Side-chain swaps in a minibinder against an LPD29 domain-containing protein

A tryptophan on a beta strand offered a broad aromatic face at one end of the binding site on the target, an LPD29 domain-containing protein from Burkholderia pseudomallei. The starting binder laid two helices across this site. All structures and binding effects described here were computed, and none was measured.

Target sequence: MTTQRMTVAQTASLIRRSVKEAFPDVKFHVRSQSDSGGASVSVEWLDGPNQAQVETIAHRFRAAYFDGSIDDQGSRLATFDGRETRFGADFVHCQRSFSRTFCEKFLARFRGKVEGLRIAGRDDRAWIDADDFDSATSVHRKMCRHSDRLSPQKSPTAERVRAVWDDGYSDSLHVAALRETA

Starting binder, 66 residues: MNPGETPEQRRLRLFHILLNLDDRLYSLGREMAETPKGSRYYKALEAFYQKVAKQFQEYFEESKKS

Here is the predicted structure of the unmutated complex.
């Protein structure tokens, strides 16, 4: 069997399509790059779904497939449309930006009255400021988990990827079955 | 240091950088938790995590300068 190899740009295109299918009302900016540290794809958006929701889709396209030695814990074996595939992104990074409105709505929902917290930055790149970093970090992390009640739709493009972590000692039939099915 | 930057503008800029780096560390940590520790991918994530953590420490020390 011949492994299909994709460039980082081809991988970014698949990621872009997948996240748009899952969150059609969200504008994503998907970029690819290569440097001495490897090839990566970045996924950026304003408000909307939280980072974990987007990662669940975008991380399906990671290039973590290895033929490990018998001592390895495993590698990520993937197929795209039933064909063994090595995607072109060593890393996939997702980062949400916040509007001032999003931050204001979030803080309004915060149960305890929050003293010393304020919204800084531009209308489309806002953050939580505070008198001390630990307070701001605590509230900011909670905001990063806020999904604005969005749920992903099914992404037909993401469903074309099937992947499993090979434990390095799995029966060769398990690996062959993944390669033969979509 | 940005010329003409006030101390408050500097504080806000560094604070924002630190929050962004903290978000990256959290995201990388979550991905590492879902990745087999013996894999090459985990080792690559760990290396990237350490690079970001070093950047965080450098900016944190910078933010403490008066």
């Amino acid at each position: 069997m011949t492994t299909q190899r994709m460039t980082v740009a081809q991988t970014a295109s698949l990621i872009r399509r997948s996240v748009k299918e899952a969150f059609p009302d969200v504008k994503f900016h998907v970029r690819s790059q290569s440097d001495s540290g490897g090839a990566s794809v970045s996924v950026e958006w304003l408000d909307g779904p939280n980072q974990a929701q987007v990662e669940t889709i975008a991380h399906r396209f990671r290039a973590a497939y290895f033929d490990g030695s018998i001592d390895d814990q495993g590698s990520r074996l993937a197929t795209f449309d039933g064909r063994e595939t090595r995607f072109g992104a060593d890393f996939v990074h997702c980062q949400r930006s916040f509007s001032r409105t999003f931050c204001e709505k979030f803080l309004a929902r915060f149960r305890g009255k929050v003293e010393g917290l304020r919204i800084a930055g531009r209308d489309d790149r806002a953050w939580i400021d505070a008198d001390d970093f630990d307070s701001a970090t605590s509230v900011h992390r909670k905001m990063c988990r806020h999904s604005d009640r969005l749920s992903p739709q099914k992404s037909p493009t993401a469903e074309r990827v099937r992947a499993v972590w090979d434990d390095g000692y799995s029966d060769s039939l398990h690996v062959a079955a993944l390669r033969e099915t979509a | 240091m940005n010329p003409g930057e006030t101390p408050e503008q500097r504080r806000l800029r560094l604070f924002h950088i630190l929050l962004n780096l903290d978000d990256r560390l959290y995201s990388l940590g979550r991905e590492m938790a879902e990745t087999p520790k013996g894999s090459r991918y985990y080792k690559a994530l760990e290396a990237f995590y350490q690079k970001v953590a070093k950047q965080f420490q450098e900016y944190f020390e910078e933010s403490k300068k008066s």

The first variant combined R11E, L19M and N20F in the binder's first helix with S39V in its loop. R11 had formed a salt bridge with target D129, and L19 had nestled among target W127, F133, T137 and H140, while N20 and S39 made only glancing contact. Predicted affinity was far lower, and no reliable binding arrangement emerged. Placing an acid beside target D129 may have contributed.

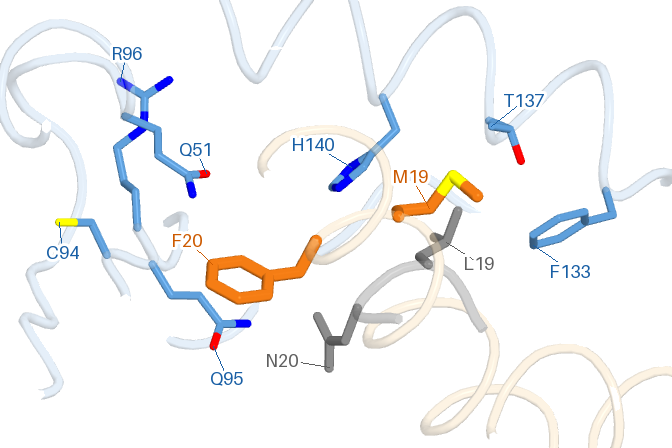
L19M and N20F are overlaid on the earlier pose near target Q95, F133 and H140, with old side chains gray, new ones orange and target residues blue. The close-ups each come from a single predicted structure, whose polar contacts are dashed; the description keeps to bonds found in a majority of the models.

Next came R24H, P36F and Y41K. Binder R24 had grazed target H93, P36 in the loop had rested on target W165, and Y41 in the second helix had touched target R62 and W165. This variant was predicted to bind worse than the start. Its placement was too uncertain to reveal why.

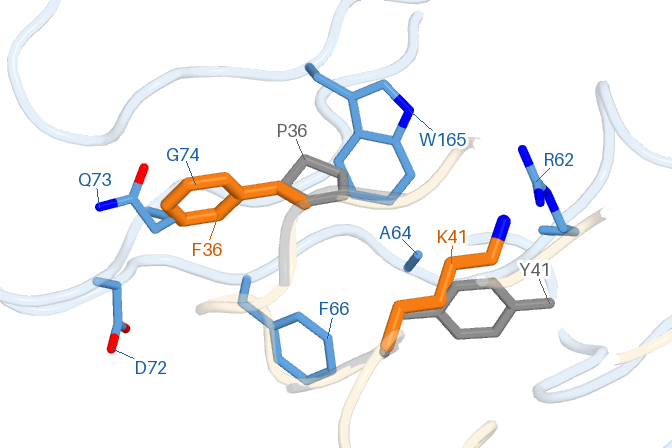
Y41K and P36F are overlaid on the earlier pose near target R62 and W165.

R40E reversed the charge of a second-helix residue that lay against target F66. The modelled interface deteriorated, leaving no dependable pose. Glutamate may have been a poorer partner for an aromatic ring than arginine.

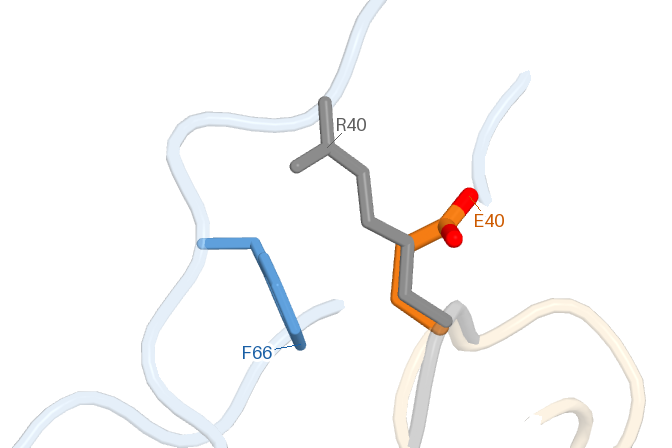
R40E is overlaid on the earlier pose beside target F66.

L45W enlarged a second-helix leucine that sat on target F91. Predicted affinity was lower. The new contacts could not be established, but the bulky indole may not have fitted the space.

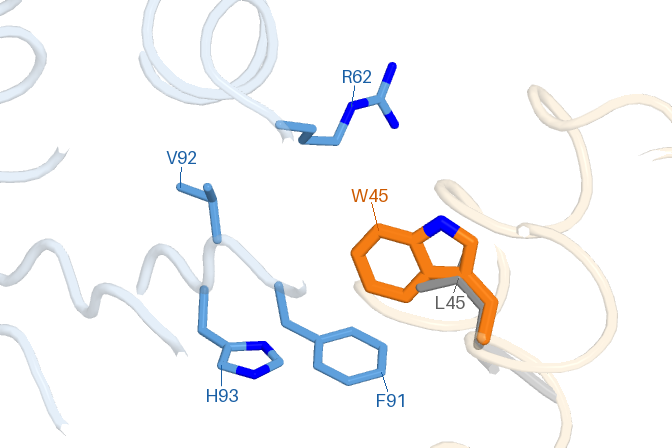
L45W is overlaid on the earlier pose near target R62, F91 and H93.

L12F, L18A and R40K were tried together. Binder L12 had touched target W127 and D129, while L18 and R40 had met target F133 and F66, respectively. The variant was predicted to bind worse, so the start remained the running best. Without a trustworthy pose, crowding from phenylalanine and a gap left by alanine were only possibilities.

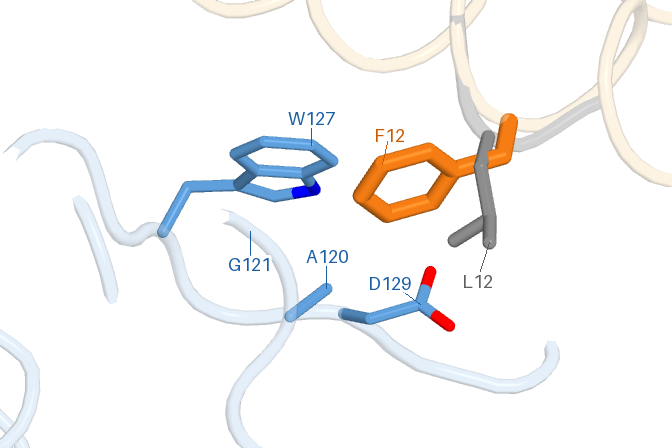
L12F is overlaid on the earlier pose near target W127 and D129.

Another variant carried N20R, G38N and A44K. Binder N20 had brushed target Q95, G38 had no stable partner, and A44 had leaned on target F91. The modelled interface improved greatly, making this the running best. The binder shifted, and R20 lay along target Q95 and hydrogen-bonded to it, despite the nearby positive charge of target R125. K44 kept the contact with target F91 and added a salt bridge to target D90, while N38 skimmed target I70 and D71. The long side chains probably reached partners that the short ones could not, although no swap was tested alone.

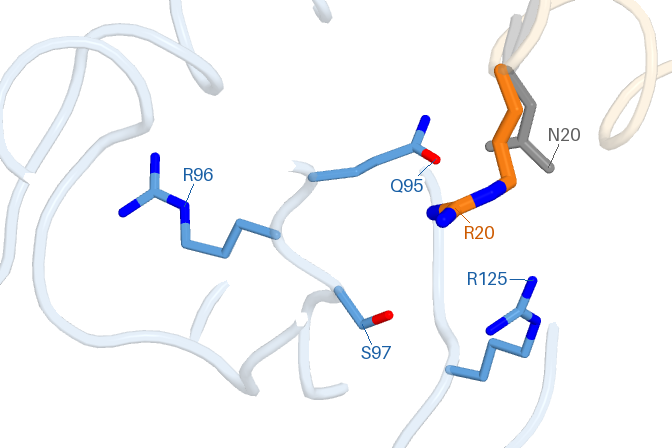
N20R is shown with target Q95, R96, S97 and R125.

On that background, H16Y replaced a first-helix histidine lying against target R125 and W127. Predicted affinity was higher, and the swap was kept. Tyrosine had the same partners, so its larger ring may simply have covered them better. Elsewhere, binder D23 gained a hydrogen bond to target H140 and a salt bridge to target R141.

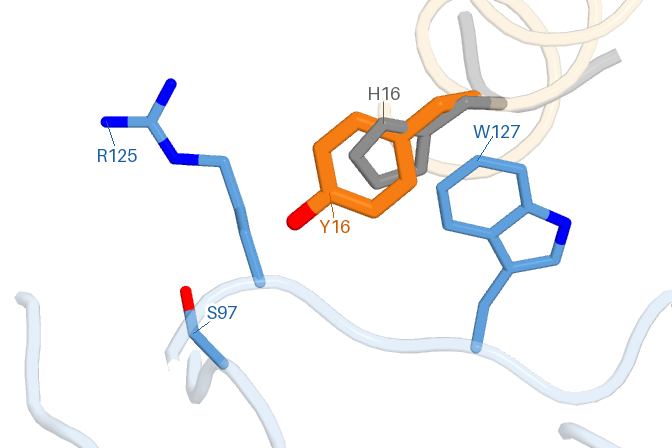
H16Y is shown with target S97, R125 and W127.

Y16H and R20N restored two starting residues, accompanied by F48H. Binder Y16 had covered target R125 and W127, R20 had bonded to target Q95 and R96, and F48 had pressed against target F91 and H93. The modelled interface deteriorated. H16 retained its neighbours, but N20 scarcely reached target Q95 and H48 only grazed target F91. Undoing H16Y probably explained part of the loss, and the thinner contacts may have added to it.

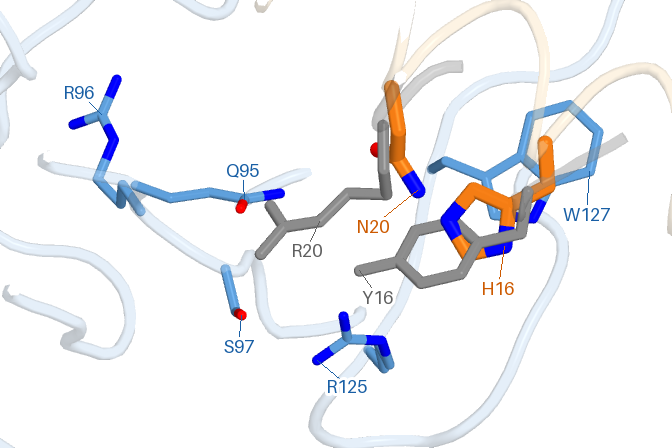
Y16H and R20N are shown with target Q95, R96, R125 and W127.

Y16Q, R20G, R24Q and N38G changed the same tyrosine and arginine, along with binder R24, which brushed target H93 and Q95, and N38, which by then had no steady partner. This variant was predicted to bind far worse than the running best. In a shifted pose, Q16 lost target R125 and neither glycine held a contact, although Q24 settled against target H93. Stripping the large side chains from positions 16 and 20 was a plausible cause, especially as glycine tends to destabilize helices.

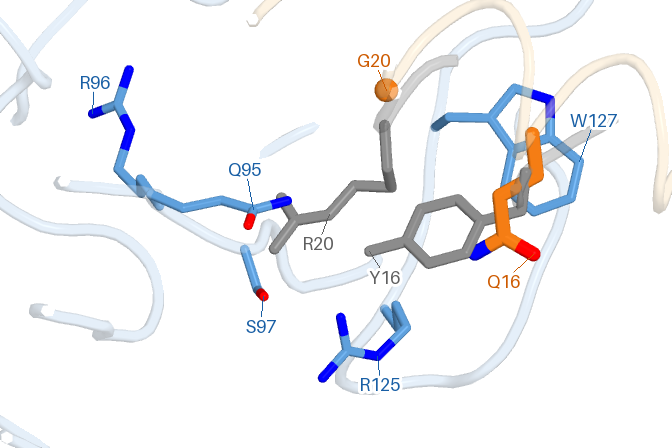
Y16Q and R20G are shown with target Q95, R96, R125 and W127.

F15R, D23E, R24Q and E31Q all lay in the first helix. Binder F15 had contacted target W127, F133 and A136, and D23 had engaged target H140 and R141. R24 had been peripheral, and E31 had paired with target R62. Predicted affinity was higher, and all four swaps entered the running best. R15 preserved the ring's contacts while adding a salt bridge to target D129 and hydrogen bonds to the backbone of target A130 and D131. E23 hydrogen-bonded to target Q95 and H140, Q31 did so to target R62, and Q24 stayed marginal. Arginine's nonpolar stem and charged tip seemed suited to this mixed patch, though its share of the gain was not isolated.

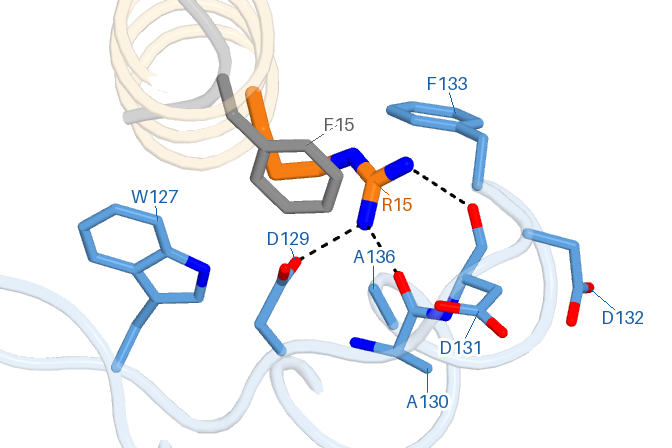
F15R is shown with target W127, D129, A130, D131 and F133.

R15N, E23M and L45F altered two of those new residues and the leucine on target F91. The modelled interface deteriorated sharply. N15 made only faint contacts, M23 touched target C144 without hydrogen bonds, and F45 lay against target A64 and F91. Losing both polar networks probably outweighed any added packing.

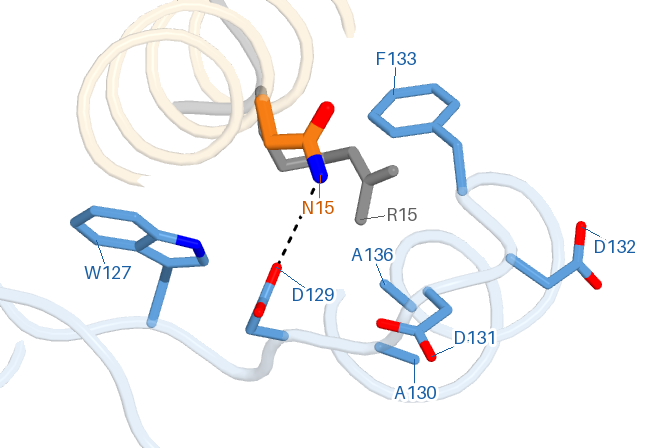
R15N is shown with target W127, D129, A130, D131 and F133.

L19S shortened the binder leucine seated among target W127, T137 and H140. Predicted affinity was lower. Serine hardly reached target H140, and binder R15 lost its contacts with target W127 and A136. The leucine appeared both to fill space and to support its neighbour one helical turn away.

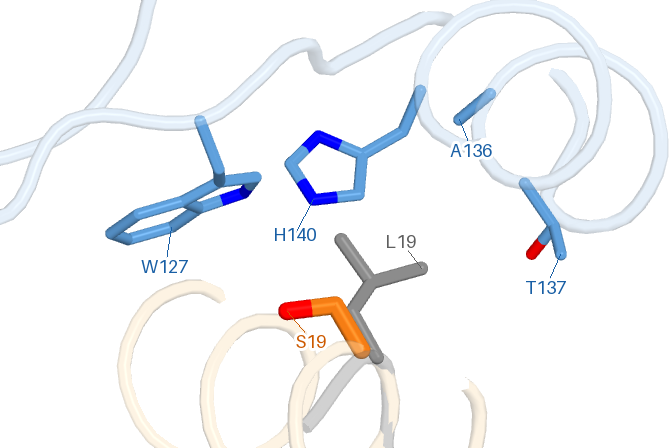
L19S is shown with target W127, A136, T137 and H140.

Q24T, S27H, N38R and R40Y followed. Binder S27 had hydrogen-bonded to target E55, whereas Q24 had only skimmed target Q95, and N38 and R40 the target loop from D67 to D71. The variant was predicted to bind worse. H27 switched to target Q51, the other three found no firm contact, and binder R20 and E23 each lost a hydrogen bond to target Q95. The swaps may have disturbed the seating of the first helix.

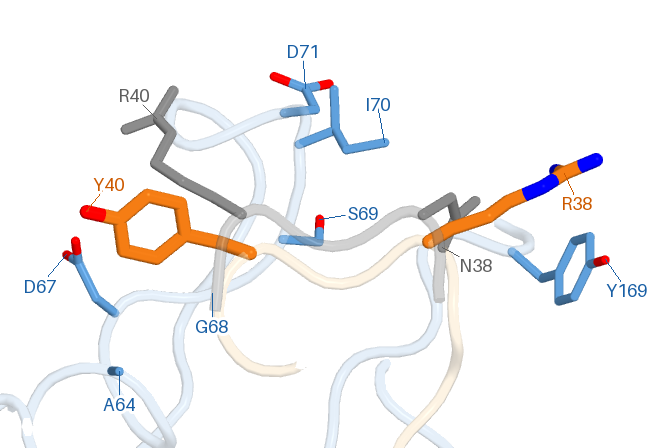
N38R and R40Y are shown with target D67, G68, S69, I70 and D71.

Y41R replaced a tyrosine that rested on target R62 and A64 and hydrogen-bonded to the backbone of target D90. The modelled interface deteriorated. Arginine kept that bond but lost target A64 and brought a positive charge beside target R62, a likely source of repulsion.

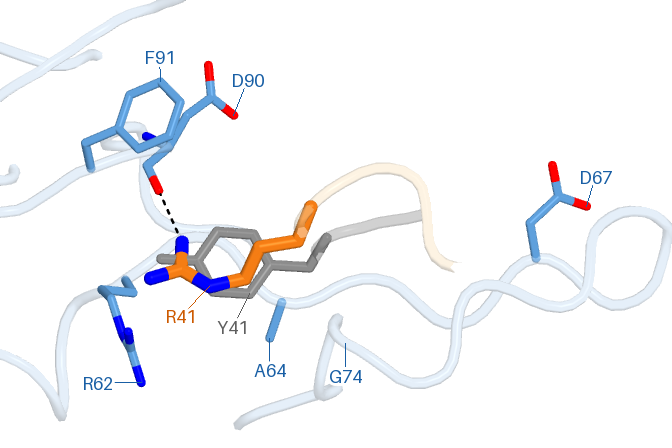
Y41R is shown with target R62, A64 and D90.

E23Q neutralized the glutamate bonded to target Q95 and H140. Predicted affinity was essentially unchanged, and the running best kept E23. Glutamine still touched target C144 and hydrogen-bonded to target Q51 instead, suggesting that the charge was dispensable.

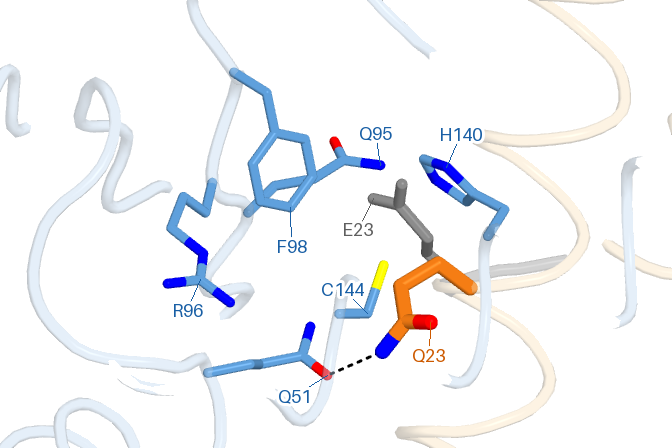
E23Q is shown with target Q51, Q95, H140 and C144.

The overall best design carried F15R, H16Y, N20R, D23E, R24Q, E31Q, G38N and A44K. It was predicted to bind far better than the start, with a confidently modelled interface.

Final binder: MNPGETPEQRRLRLRYILLRLDEQLYSLGRQMAETPKNSRYYKKLEAFYQKVAKQFQEYFEESKKS

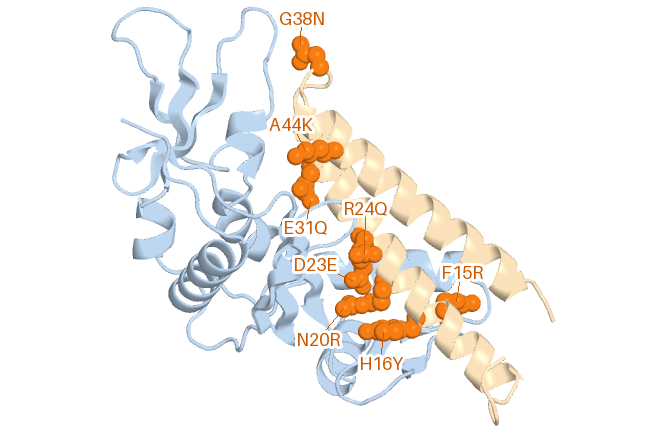
The final complex is shown with the target pale blue, the binder pale orange and side chains that differ from the start as orange spheres.

The predictions favored a first helix that covered target W127 and its surroundings with tyrosine at binder position 16 and leucine at 19, both supported by single swaps. Grouped swaps pointed to arginine at 15 for target D129 and the adjoining backbone, arginine at 20 for target Q95 to S97, and lysine at 44 for target D90. Position 23 accepted either glutamate or glutamine. On the second helix, the favored design kept Y41 against target R62, and L45 and F48 on target F91. The predictions argued against small residues at 15, 19 and 20, glutamate at 40, a positive charge at 41 and tryptophan at 45.